# Shaping a minibinder for a B3 domain protein

The target is a TF-B3 domain-containing protein from Arachis, the peanut genus.

Its sequence, which may cover just one domain: MPSLANFRFFKFIIPNMDNQIRMPTALSNLVRETMSNPIEISTTNGQSWSISWGVEEEHPHRIVFTGGWRDFCKHYHLRISSMLLLSYHQPKFFYVAIHGTSFCEINYGR

The starting minibinder, 71 residues long: DEFLFLYMDFDGKELPFRISRRDLREVHKRFVSYARDALARGDDSDDAYRDLRREFLRFLEEKKGLKPLPQ

The site centres on target strands bearing the hydrophobic side chains F10, F12, M83 and L85. Around them the target offers I14, P15, I80 and F103, plus a polar patch formed by K11, T25 and R62. The binder meets this surface with a strand, a loop and two helices.

All structures here are predicted, and outcomes are computed from them rather than measured. Each design mutates the best binder so far, called the reference, and is compared with it.

## The binder's loop and the edges of the site

What does L4I+E14K do to the starting binder? Predicted affinity is lower. Binder E14 forms hydrogen bonds with target T25 and A26 and a salt bridge with target R62. Lysine instead lies against target F7 and L30, and the pose shifts. Charge reversal is the likelier cause, since either side chain at position 4 only grazes the target.

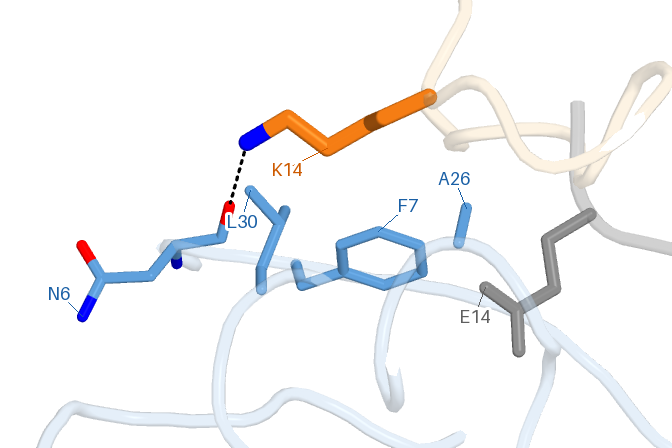
E14K near target N6, F7, A26 and L30, with the old side chain overlaid in gray, the new one in orange and target residues in blue. Dashes in these pictures mark polar contacts in a single prediction; the description keeps to bonds found in a majority of the models.

How does Y7F+D11N fare? It scores below the reference. Binder Y7 rests against target P2, F7, F9 and A26 and pairs its backbone with target R8. Phenylalanine holds none of these contacts, while position 11 has no stable contact before or after.

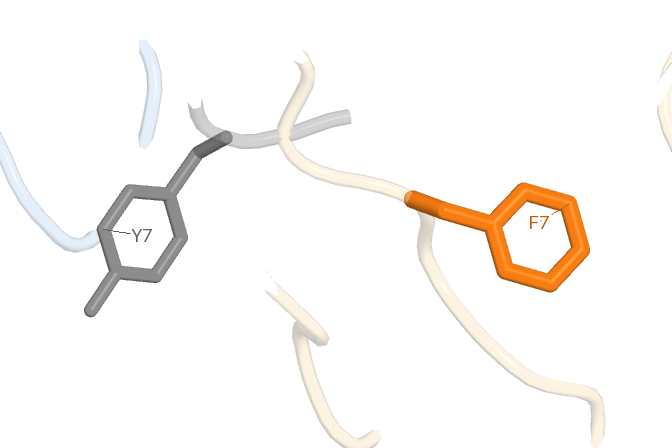
Y7F, with no target residue near enough to draw.

And Y7L+F31L? This pair is predicted to impair binding severely, and no reliable bound arrangement emerges. Binder F31 normally meets target F12, I14 and S81, so two contacting aromatic rings disappear together, and either loss could matter.

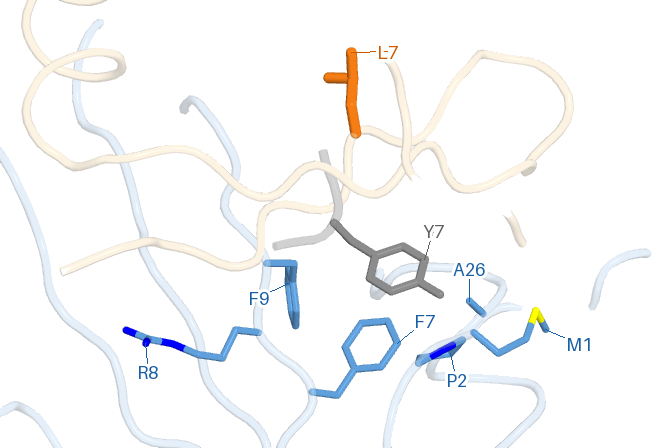
Y7L on the reference pose, near target M1, P2, F7, R8, F9 and A26.

What happens with D9N+Y49A? Predicted affinity is far lower, and the binder's placement is uncertain. Asparagine lacks the charge that pairs binder D9 with target K11 and R62, and alanine lacks the ring that binder Y49 lays against target P15 and I80.

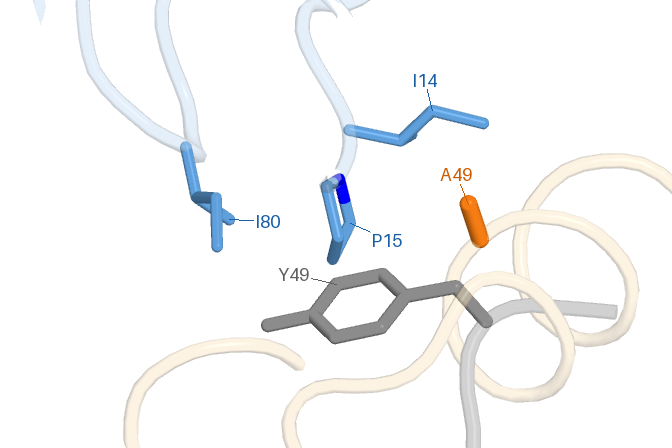
Y49A on the reference pose, near target I14, P15 and I80.

## The hydrophobic strands and their neighbours

How does F3W+L24I compare? It scores above the starting binder and becomes the reference. Binder I24 keeps leucine's contacts with target F10 and M83 and adds L85, while binder I19 now reaches target F10. W3 brushes target R8, where F3 had no stable contact. A closer hydrophobic fit may explain the gain, though neither mutation is tested alone.

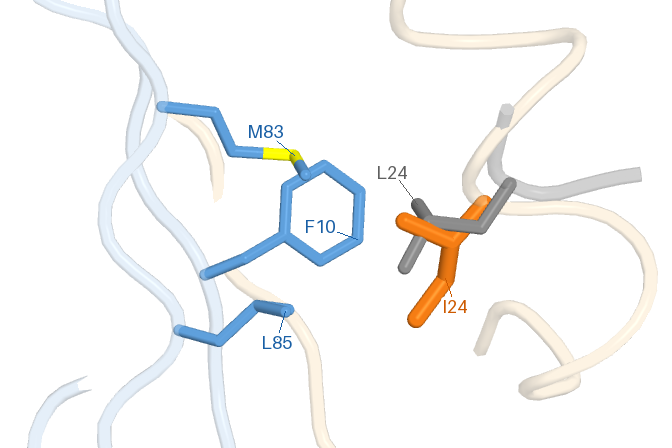
L24I beside target F10, M83 and L85.

What about R25M+H28R? It is expected to hurt greatly. The contacts do not explain why: binder M25 gains firmer contact with target F103, and R28 keeps histidine's partners while adding a hydrogen bond to the backbone of target G100. Perhaps arginine's charge is costly among target F12, M83 and F103.

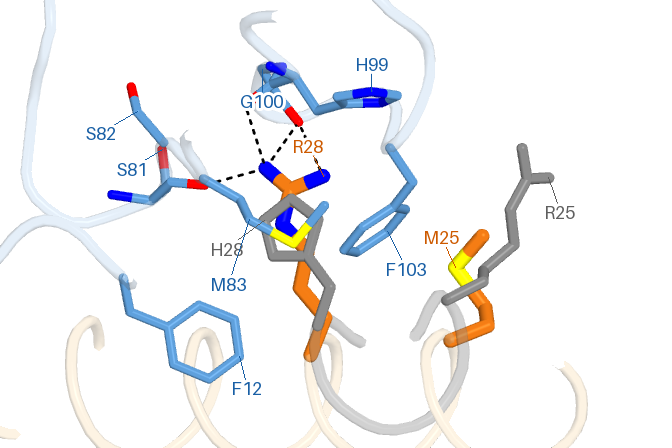
H28R and R25M among target F12, S81, S82, M83, H99, G100 and F103.

Where does E14T+I24Y land? It scores far below the reference, with no dependable pose to inspect. Threonine cannot reproduce binder E14's salt bridge to target R62, and tyrosine may be too bulky for the space beside target F10, M83 and L85.

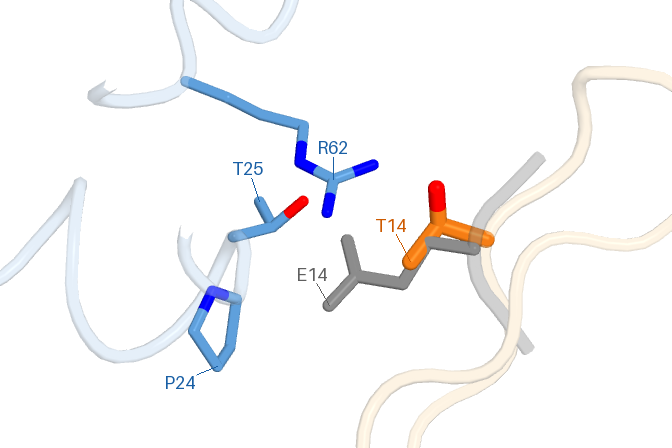
E14T on the reference pose, near target P24, T25 and R62.

What comes of E14F+V32N? Predicted affinity is much lower. Binder F14 touches target A26 but gives up glutamate's polar bonds to target T25 and R62. Binder N32 gains a hydrogen bond to target S81 and loses contact with target T101. The new bond apparently cannot offset the losses.

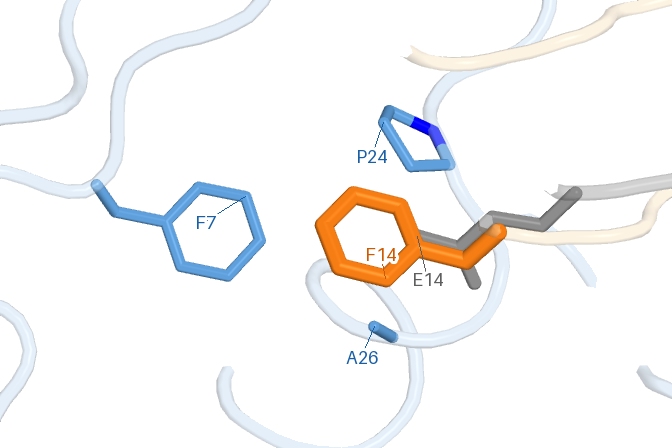
E14F near target F7, P24 and A26.

## Along the binder's first helix

Does Y7L+H28R help or hurt? It is expected to hurt badly, and the binder cannot be placed reliably. Binder Y7 has no lasting contact in this reference, whereas H28 nestles among target F12, M83, H99 and F103. Suspicion therefore falls on H28R, now shared by two large setbacks.

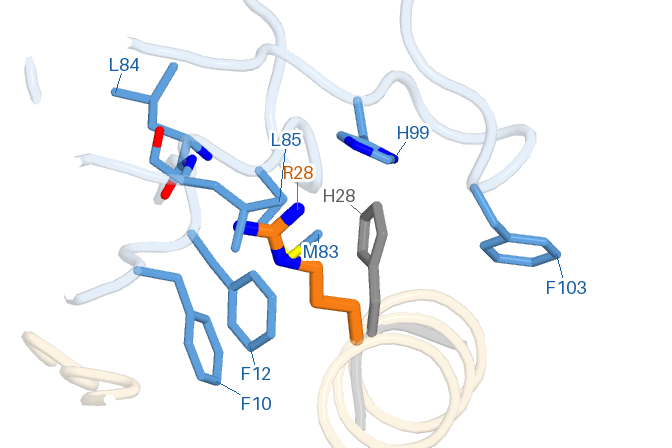
H28R on the reference pose, near target F10, F12, M83, L84, L85, H99 and F103.

How about K29F+F31I? It scores far below the reference and leaves the binding mode unclear. The mutations replace binder K29, which leans on target F103, and F31, which meets target F12 and S81. Isoleucine may be a poor substitute for a broad, flat ring.

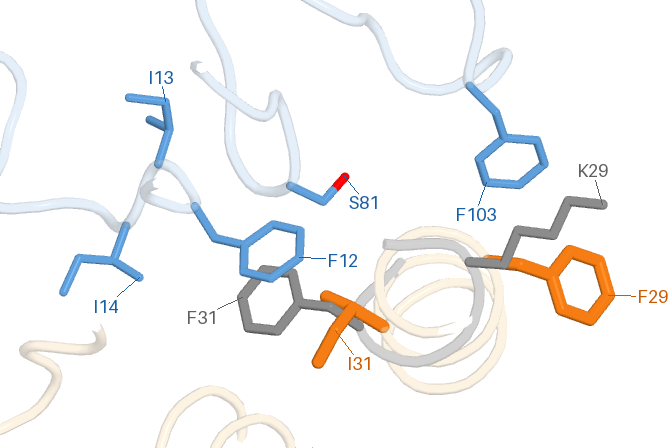
F31I and K29F near target F12, I13, I14, S81 and F103.

What is the effect of F31L+L39V? It is predicted to impair binding sharply. Binder L31 keeps target F12 but loses S81, and the shorter V39 no longer reaches target I80. Binder V27 and F56 also lose target F12, suggesting that smaller side chains loosen the whole cluster.

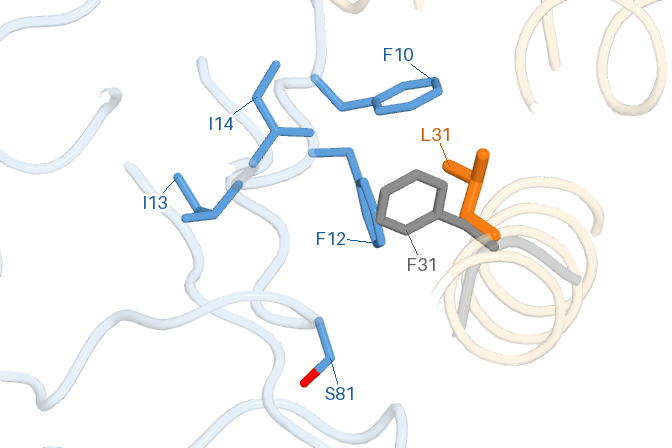
F31L near target F10, F12, I13, I14 and S81.

## The polar patch and the binder's second helix

What follows from L6D+Y7L+I19V+K29R? Predicted affinity is far higher, and all four mutations carry forward. Position 6 trades contact with target F9 for a light touch on target T25, position 7 stays unengaged, and V19 and R29 retain target F10 and F103, respectively. The gains appear elsewhere: binder W3 reaches target L86, and binder M8 reaches target R22 and M23. The strand and loop may be settling differently, but no single mutation can take the credit.

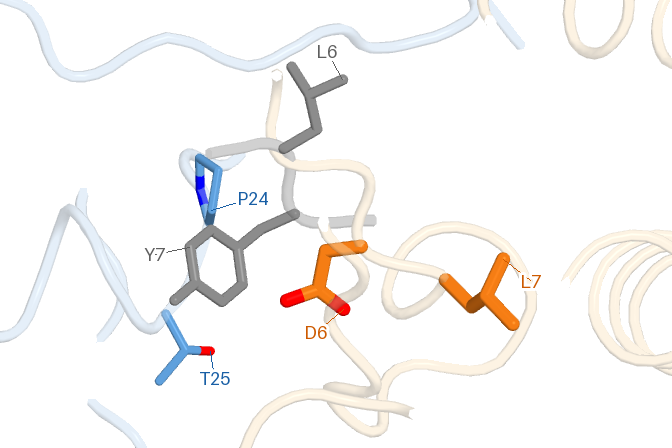
L6D and Y7L near target P24 and T25.

How does F5V+E14H do? It scores far below the new reference. Binder F5 spans target F10 and F12, while valine reaches only F10. H14 loses glutamate's hold on target T25 and R62, and binder M8 leaves target R22, M23 and P24, as if the loop has lost an anchor.

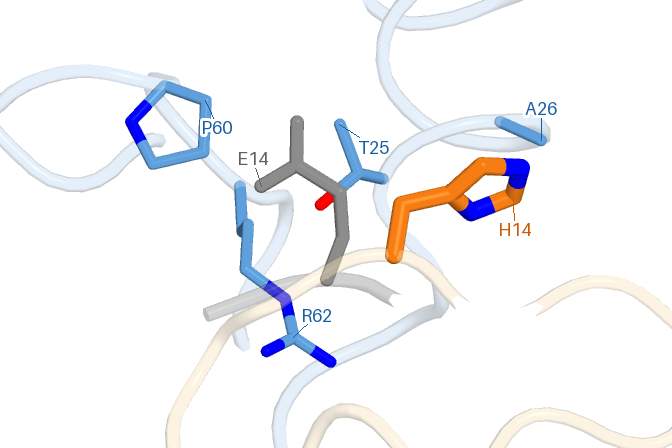
E14H near target T25, A26, P60 and R62.

And M8E+Y49F? This design is predicted to improve binding and becomes the reference. Where methionine lay along target R22, M23, P24 and R62, binder E8 forms hydrogen bonds with target T25 and a salt bridge with R62. Binder D9 also pairs with that arginine as E14 lets go. Position 49 moves from target I14 to P15 and I80. Either the polar network or the repositioned ring could supply the gain.

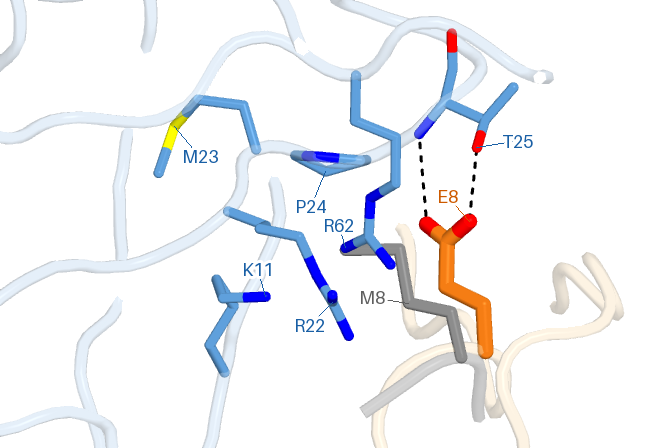
M8E beside target K11, R22, M23, P24, T25 and R62.

What does E8M+R21V+I24V+F56Y bring? Predicted affinity is lower. Restoring methionine removes position 8's polar bonds, although binder E14 recovers its salt bridge to target R62. Binder V24 falls short of target L85, and Y56 only skims target F12. Removing binder R21's positive charge from beside target R8 seems insufficient to compensate.

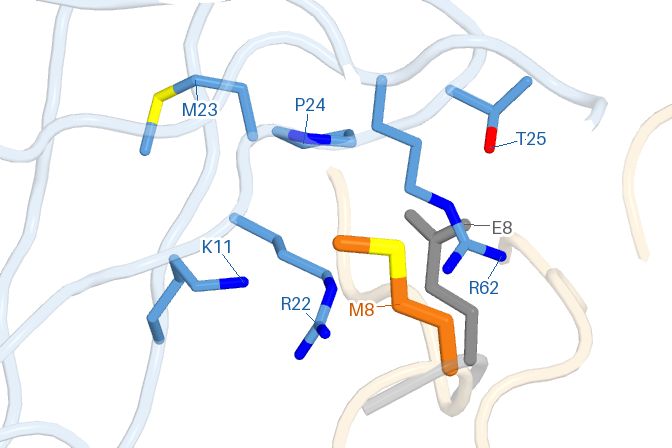
E8M beside target K11, R22, M23, P24, T25 and R62.

How does R21H+F56M fare? It is expected to hurt greatly. H21 avoids the like-charge encounter with target R8, and binder D6 gains bonds to target F10 and K11, but M56 loses phenylalanine's contact with target F12. That lost aromatic contact is a plausible cause, though both designs that change F56 also change R21.

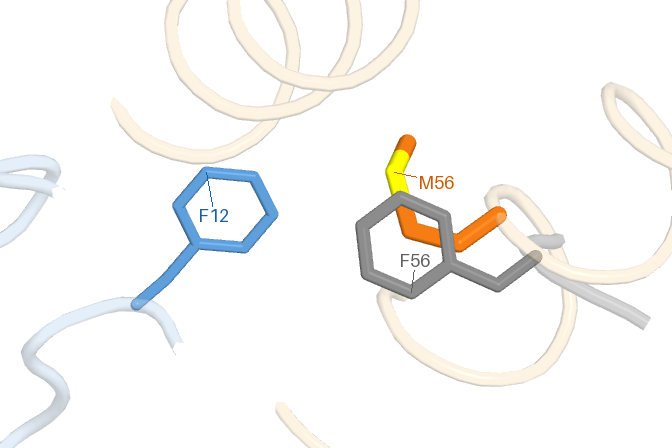
F56M beside target F12.

## The whole interface

The best design is the one that adds M8E+Y49F. It carries F3W+L6D+Y7L+M8E+I19V+L24I+K29R+Y49F relative to the start, with far higher predicted affinity and a confidently modelled interface.

Its sequence: DEWLFDLEDFDGKELPFRVSRRDIREVHRRFVSYARDALARGDDSDDAFRDLRREFLRFLEEKKGLKPLPQ

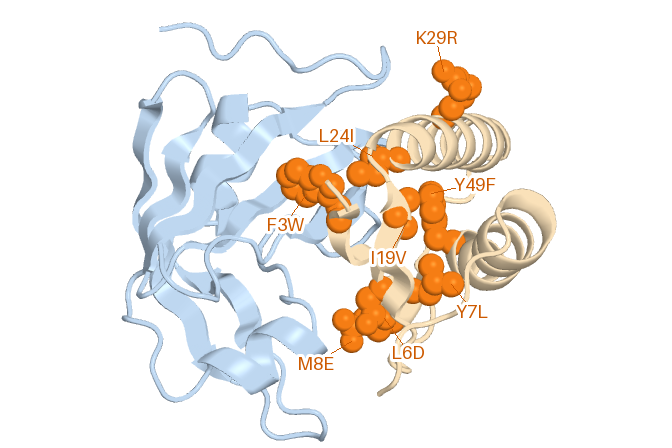
The final complex, with the target in pale blue, the binder in pale orange and side chains that differ from the start as orange spheres.

The predictions favor broad hydrophobic coverage of the target's strands. Binder W3 and F5 lay rings across them, L4 pairs its backbone with target R8 and F10, and the medium-sized, branched I24 spans target F10, M83 and L85. Target F12 is a hub, surrounded by binder F5, V27, H28, F31 and F56, with phenylalanine favored at 5, 31 and 56 and histidine at 28. At the rim, nonpolar L39 and F49 on the binder cover target I80, and binder V32 meets target F103.

At the polar patch, the predictions favor an acidic binder loop: E8 for target T25 and R62, and D9 for target K11 and R62. Binder E14 also looks worth keeping, since every design replacing it scores below its reference, though none of those contains E8.

Because mutations always come in groups, the warnings are inferences. The models argue against removing those loop acids, shrinking the rings around target F12, or placing tyrosine at binder position 24 or arginine at 28. An extra hydrogen bond is not expected to rescue a design that disturbs this core.